Nanobody variants against a bacterial KaiB domain

Our target is a bacterial KaiB domain-containing protein. The site combines a helix face with a neighboring strand and is rich in acidic side chains.

The target sequence: MDCSAIYKFRLYVAGDAPNSMQALENLQTLCDAHLAQHYEIEVVDVFREQMRALEDGVFMTPTLLKLEPPAVRRIVGSLKQTEDVLLALGLPPR

The starting nanobody, 124 residues long: EVQLLESGGGEVQPGGSLRLSCAASGFTFSDYHMSWYRQAPGKQREWVSTIWSSGTTRYAESVKGRFTISRDNAKNTLYLQMSSLRAEDTAVYYCARGFRVSSSPLTITGPAVWGQGTLVTVKP

This is the structural model for those sequences.
């Protein structure tokens, strides 16, 4: 019935802002370490995609949305604390 | 056109050292973060280490303190210095090119380009 799910994320960033770049690095490292090749990250720059940010209710950057698998989850910040991020996203620990 | 060619693999005793190299061509090497991955027989490929274009490094917990990633942008070469090798480090090691954040939206599904791999065997 279900095939292996691919985790789908959207990371809103503010250009090259330091906290935004840190969030991207932390997210990619987390995905590489915990999800192997079963993920997709869409990086969206709020300076270029203002309407998308408004539509998703994003008022701060960086902001991470986990879109798939259900349920949708949201985390604001640079994603520094890996264990807290995993729990908030409903991902397996470690 | 884009190529990553790993070398430096071989057999080594436990506790030994090896240095892997990855020669890159067909792109502006200094613009990209670069990574090492490995795959032991019968296992999924796993992330080992990343070095960003800024020089920032990250390591998988299983290799911290034993492996050092580095790059030489003038030679378009990525390195992995491995020390204190253990039997569980036996794997084919792959060089991988990341992406650059230069457009929006940008979709990332893992490393963009892979090398052919070089085998490291740590004899029991």
């Amino acid at each position: 019935m279900d095939c292996s799910a691919i985790y789908k994320f959207r990371l809103y960033v503010a250009g090259d802002a330091p906290n935004s770049m840190q969030a991207l690095e932390n997210l990619q490292t987390l995905c590489d370490a915990h999800l192997a090749q079963h993920y997709e990250i869409e990086v969206v720059d709020v300076f270029r995609e203002q309407m998308r940010a408004l539509e998703d209710g994003v008022f701060m950057t960086p902001t991470l949305l986990k879109l798939e698998p259900p349920a949708v989850r949201r985390i604001v910040g640079s994603l520094k604390q890996t264990e807290d991020v995993l729990l908030a996203l409903g991902l397996p620990p470690r | 056109e884009v190529q990553l060619l790993e070398s430096g693999g071989g057999e080594v005793q436990p506790g030994g050292s090896l240095r892997l190299s990855c020669a890159a061509s067909g792109f502006t090497f200094s613009d990209y973060h670069m990574s090492w991955y490995r795959q032991a027989p019968g296992k999924q490929r796993e992330w080992v280490s990343t070095i960003w274009s800024s020089g920032t490094t990250r390591y998988a917990e299983s290799v911290k303190g034993r492996f050092t990633i580095s790059r030489d942008n003038a030679k378009n070469t990525l390195y992995l210095q491995m020390s204190s090798l253990r039997a569980e480090d036996t794997a084919v090691y792959y060089c991988a090119r990341g992406f650059r954040v230069s457009s929006s939206p940008l979709t990332i599904t893992g490393p963009a380009v892979w090398g052919q791999g070089t085998l490291v065997t740590v004899k029991p």

Residues are numbered sequentially along each chain, not by an antibody scheme. Every structure here is predicted, and every binding outcome is inferred from those structures, never measured.

At the start, the binder's CDR3 follows the strand, with Leu106 and Ile108 making backbone hydrogen bonds to target Val43 and Ile41. CDR2 and the framework meet the helix.

1. Our calculations indicate that tyrosine in place of Leu106, in CDR3, strongly favors complex formation. The backbone bond to target Val43 remains, and the ring now rests against that valine, probably covering it better. CDR2 gains helix contacts, although binder Tyr37 and Trp52 lose hydrogen bonds. This becomes the working design.

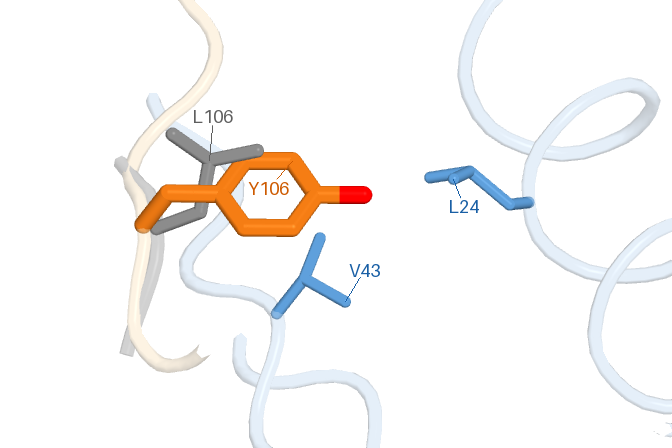
Tyrosine (orange) in place of Leu106 (gray), with target Leu24 and Val43 in blue. Each close-up shows one of several predicted models, with close polar atoms joined by dashes; a bond that most other predictions lack is treated as absent in the text.

2. With tryptophan in place of Tyr106, the nanobody is predicted to bind more weakly. The contacts with target Val43 survive, but neighboring binder Pro105 eases away from target Glu49. Perhaps the larger ring disturbs the loop. We keep tyrosine.

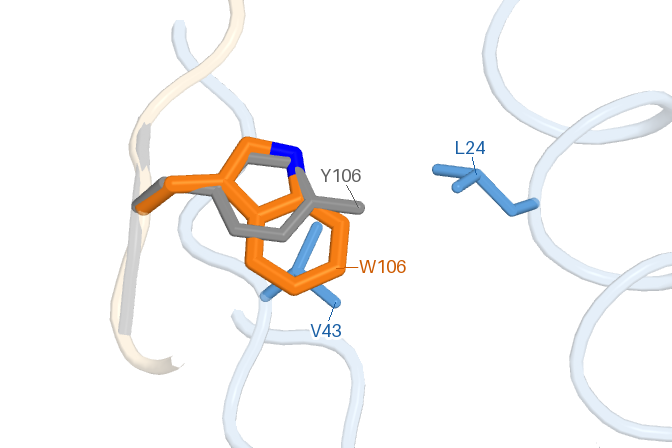
Tryptophan in place of Tyr106, with target Leu24 and Val43.

3. If you put serine in place of Ile108, in CDR3, predicted binding goes down. Serine keeps the backbone bond to target Ile41 and adds a hydrogen bond to target Gln28, but gives up the contact with target Leu24. The polar gain apparently cannot repay the hydrophobic loss, so isoleucine stays.

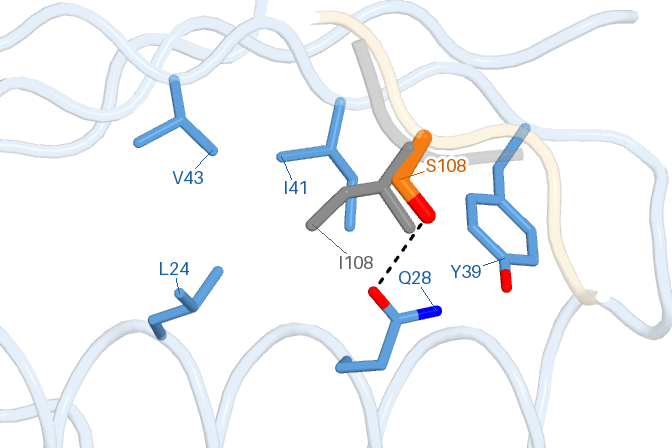
Serine in place of Ile108, with target Leu24, Gln28 and Ile41.

4. The design with glutamate in place of Tyr106 falls far short of the working design in modelled binding. Tyrosine lies against target Val43, but this variant cannot be placed reliably, so we have no new contacts to read. Repulsion from the acidic strand is plausible, though only a guess.

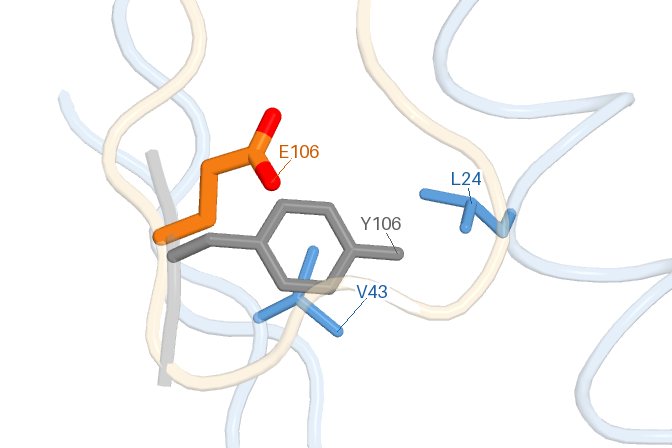
Glutamate in place of Tyr106, with target Leu24 and Val43.

5. With tyrosine in place of Ser54, in CDR2, the binder is expected to engage the target more strongly than the working design does. Serine only grazes target Glu25. Tyrosine reaches across target Met21 and Glu25 and hydrogen-bonds to the glutamate, so its extra reach probably explains the gain. We carry it forward.

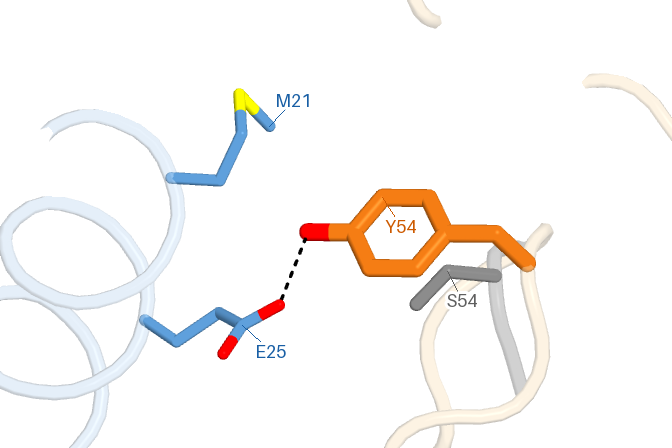
Tyrosine in place of Ser54, with target Met21 and Glu25.

6. Our calculations indicate that serine in place of Thr56, in CDR2, is roughly neutral toward complex formation. The hydrogen bond to target Glu25 persists while the packing against it disappears, suggesting that threonine's methyl group adds little. The working design keeps threonine.

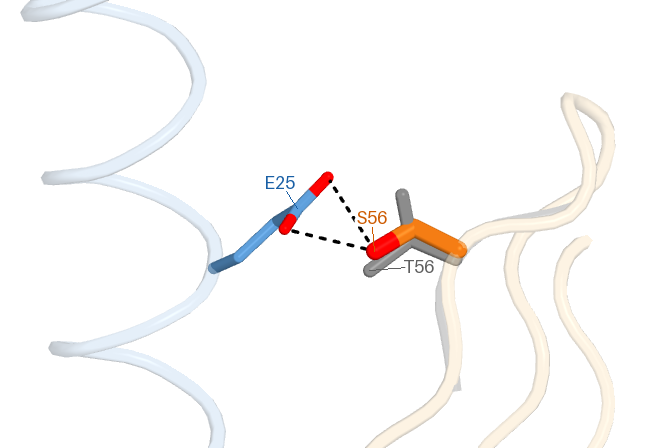
Serine in place of Thr56, with target Glu25.

7. With leucine in place of Trp52, in CDR2, the nanobody is predicted to bind more weakly. Tryptophan covers target Glu25 and Gln28, whereas leucine merely brushes Glu25 and Asn26. The binder shifts, bringing its His33 and Thr50 onto the helix but taking Trp47 off it. The broad ring seems to help seat the binder, and we retain it.

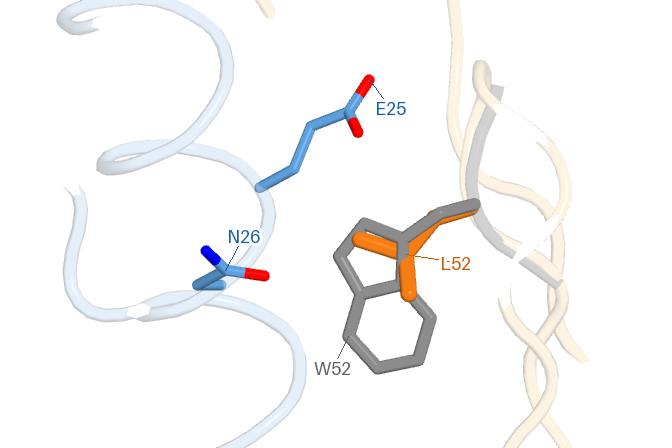
Leucine in place of Trp52, with the old binder laid onto the new pose and target Glu25 and Asn26 drawn.

8. If you put histidine in place of Tyr106, computed binding goes down. The backbone still pairs with target Val43, but the side-chain packing is gone, and binder Ser104 lets go of target Asp45 and Arg48. This smaller, more polar ring appears a poorer partner for valine.

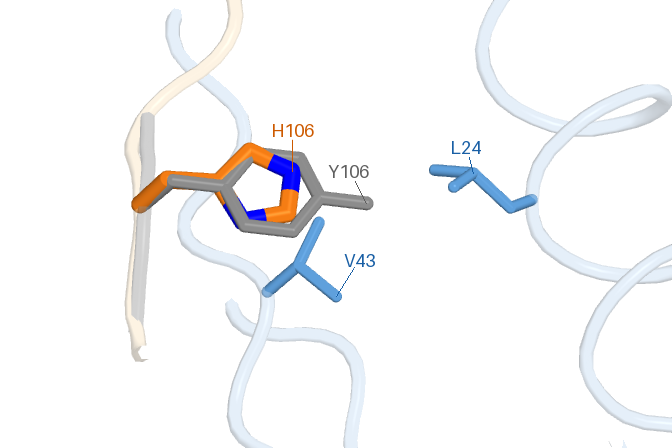
Histidine in place of Tyr106, with target Leu24 and Val43.

9. The design with tyrosine in place of Pro105, in CDR3, underperforms the working design in predicted binding. Proline only skims the target, while tyrosine hydrogen-bonds to target Glu42 and leans on Val44. However, binder Ser104 loses target Asp45, and binder Phe99 loses target Gln28. Proline may matter mainly for shaping the loop.

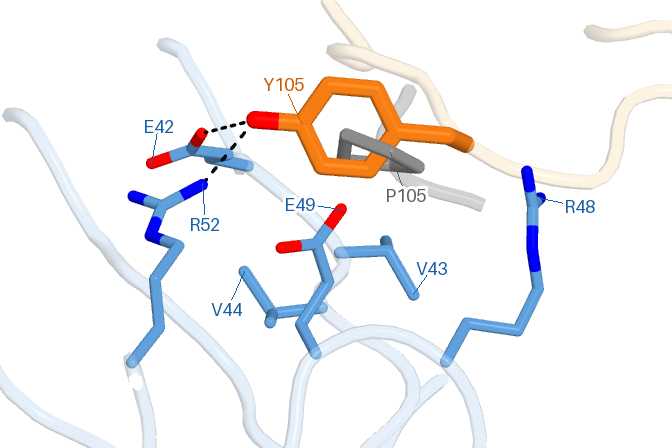
Tyrosine in place of Pro105, with target Glu42, Val44 and Glu49.

10. With valine in place of Thr107, in CDR3, the binder is expected to engage the target about as strongly as before. Threonine lies lightly along target Glu40 to Glu42. Valine settles against Glu42, while binder Ser104 loses its bond to target Arg48. Both branched side chains suit a strand, which may explain the tie. Threonine stays.

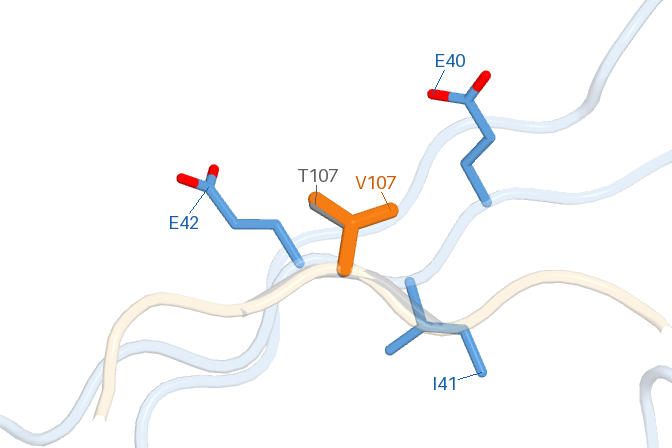
Valine in place of Thr107, with target Glu40, Ile41 and Glu42.

11. Our calculations indicate that asparagine in place of Pro105 disfavors complex formation. Asparagine touches more than proline does, contacting target Val44 and hydrogen-bonding to target Glu49 and the Asp45 backbone. Yet binder Ser104 loses its hold on target Asp45 and Arg48. Again, new contacts seem to come at a neighbor's expense.

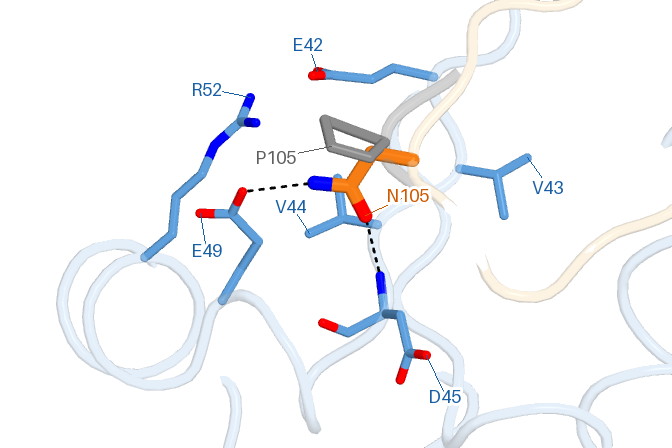
Asparagine in place of Pro105, with target Val44, Asp45 and Glu49.

12. With lysine in place of Arg58, in CDR2, the nanobody is predicted to bind about as strongly as before. Lysine preserves the hydrogen bond to target Asn26 and the contact with Thr29, but drops the salt bridge to target Glu25. That bridge looks dispensable, at least while a long, positive side chain remains. We keep arginine.

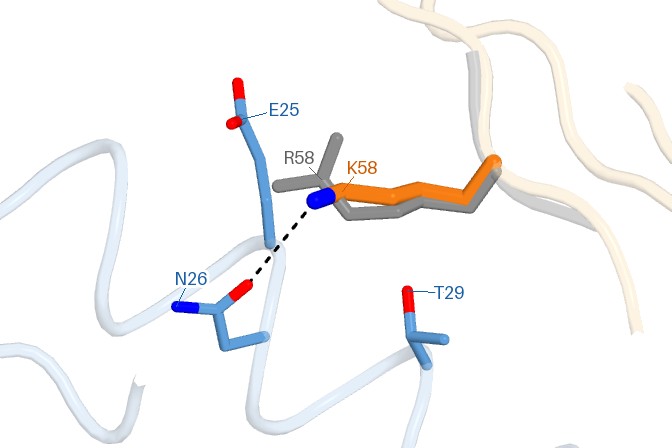
Lysine in place of Arg58, with target Glu25, Asn26 and Thr29.

13. If you put arginine in place of Tyr54, predicted binding essentially stays put. Arginine also reaches target Met21, and it replaces tyrosine's hydrogen bond to target Glu25 with a salt bridge. Binder Arg58 loses its own bridge to that glutamate, so the changes may cancel. Tyrosine remains.

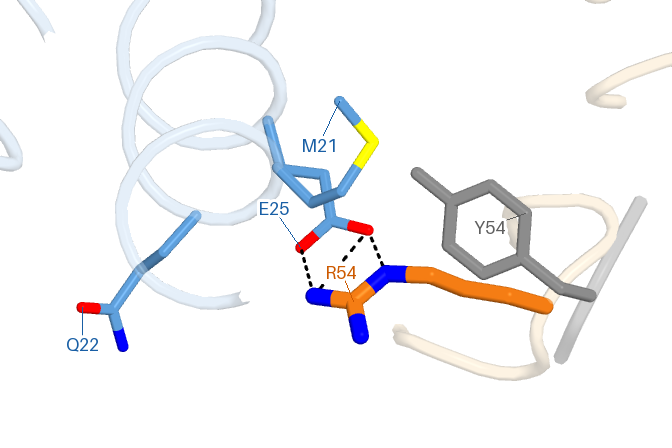
Arginine in place of Tyr54, with target Met21, Gln22 and Glu25.

14. The design with glycine in place of Pro105 trails the working design in modelled binding. Glycine makes a backbone hydrogen bond to target Val43, which proline cannot donate, but binder Ser104 loses its bonds to target Asp45 and Arg48. Large, polar and tiny replacements all unsettle Ser104, suggesting that proline's rigidity positions it.

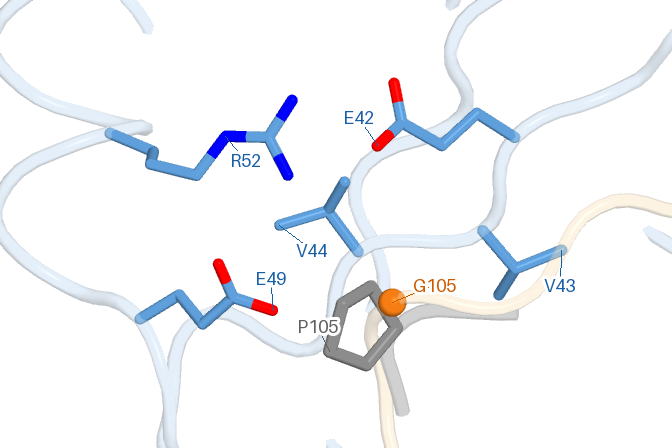
Glycine in place of Pro105, with target Glu42, Val43 and Val44.

15. With glutamine in place of Phe99, in CDR3, the binder is expected to engage the target more strongly than the working design does. Phenylalanine sits against target Gln28, whereas glutamine finds no lasting partner on the target. Binder Ser104 gains a hydrogen bond to the target's Val43 backbone, so the benefit may be indirect, but the contacts do not fully explain it. We carry glutamine forward.

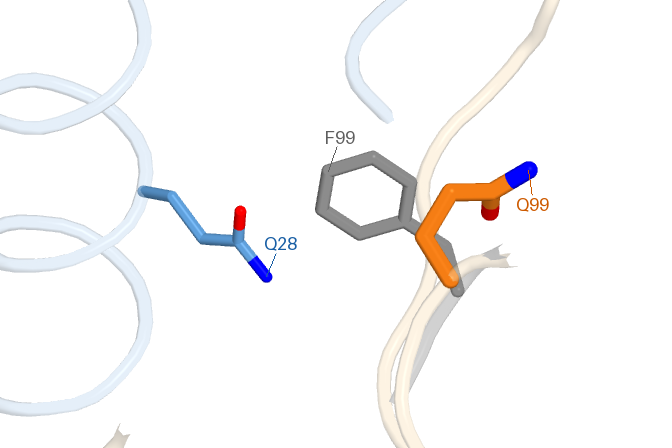
Glutamine in place of Phe99, with target Gln28.

16. Our calculations indicate that threonine in place of Trp52 disfavors complex formation. Where tryptophan spans target Glu25 and Gln28, threonine makes no consistent contact. Binder Tyr54 also loses target Met21 and Glu25, although binder Arg58 gains helix contacts. As with leucine, removing the large ring appears to unsettle its neighbors.

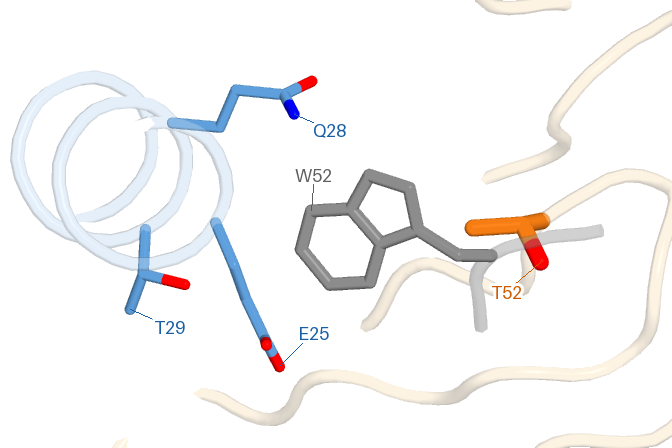
Threonine in place of Trp52, with target Glu25, Gln28 and Thr29.

17. With methionine in place of Ile108, the nanobody is predicted to bind more weakly. Methionine keeps isoleucine's contacts with target Leu24, Val43 and Ile41 and even adds Gln28, so the contacts do not explain the loss. A flexible side chain may simply cost more to hold still.

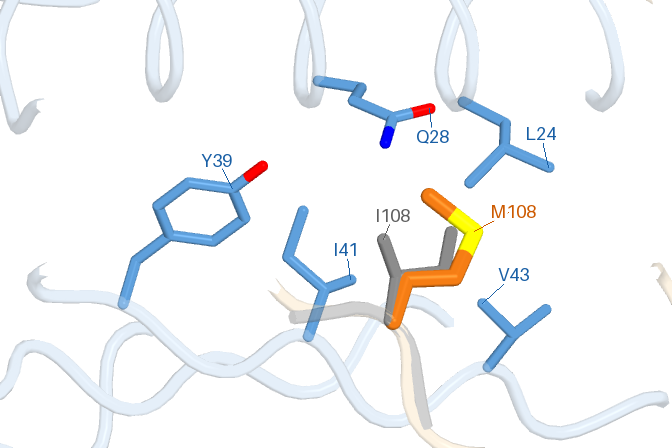
Methionine in place of Ile108, with target Leu24, Gln28, Ile41 and Val43.

18. If you put tyrosine in place of Arg58, predicted binding drops sharply. Tyrosine still touches target Thr29 and hydrogen-bonds to target Glu25, but the salt bridge and the bond to target Asn26 vanish, and binder Thr56 loses Glu25. Since lysine manages without the bridge, likelier causes are the lost charge, the lost Asn26 bond or crowding by the ring.

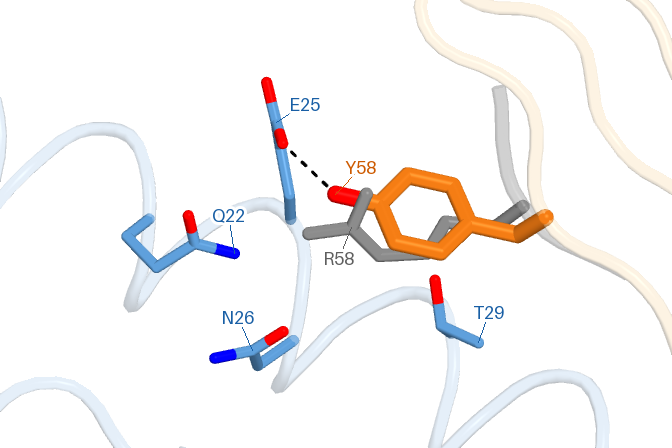
Tyrosine in place of Arg58, with target Glu25, Asn26 and Thr29.

The best overall is design 15, which carries tyrosine in place of Leu106, tyrosine in place of Ser54 and glutamine in place of Phe99. It is predicted to bind far better than the start, and its interface is modelled with confidence.

Its sequence: EVQLLESGGGEVQPGGSLRLSCAASGFTFSDYHMSWYRQAPGKQREWVSTIWSYGTTRYAESVKGRFTISRDNAKNTLYLQMSSLRAEDTAVYYCARGQRVSSSPYTITGPAVWGQGTLVTVKP

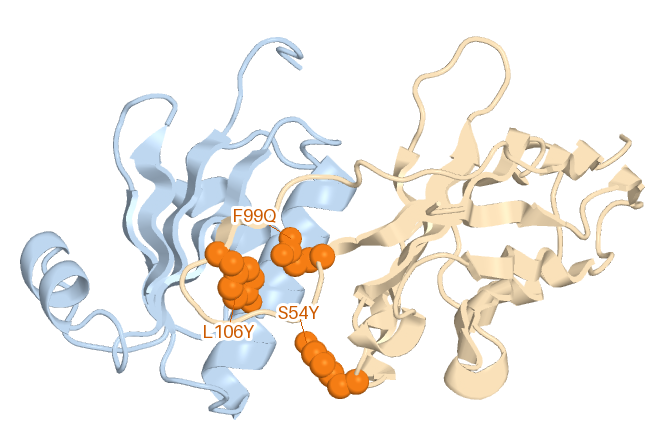
The final complex, with the target pale blue, the binder pale orange and the side chains that differ from the start as orange spheres.

So what does this target want? Along its strand, the predictions favor CDR3 backbone pairing supported by well-fitted side chains: tyrosine at 106 against target Val43, and isoleucine at 108 against target Leu24 and Val43. They favor proline at 105, apparently to hold binder Ser104 by target Asp45, and glutamine over phenylalanine at 99. Position 107 accepts threonine or valine.

On the helix, alongside framework Trp47, they favor tryptophan at binder position 52, tyrosine or arginine at 54 to reach target Met21 and Glu25, a small hydroxyl side chain at 56, and a long, positive one at 58.

They argue most strongly against glutamate at 106 and tyrosine at 58, and also against tryptophan or histidine at 106, shrinking Trp52, replacing Pro105, or making 108 polar or flexible, even when the new side chain adds contacts.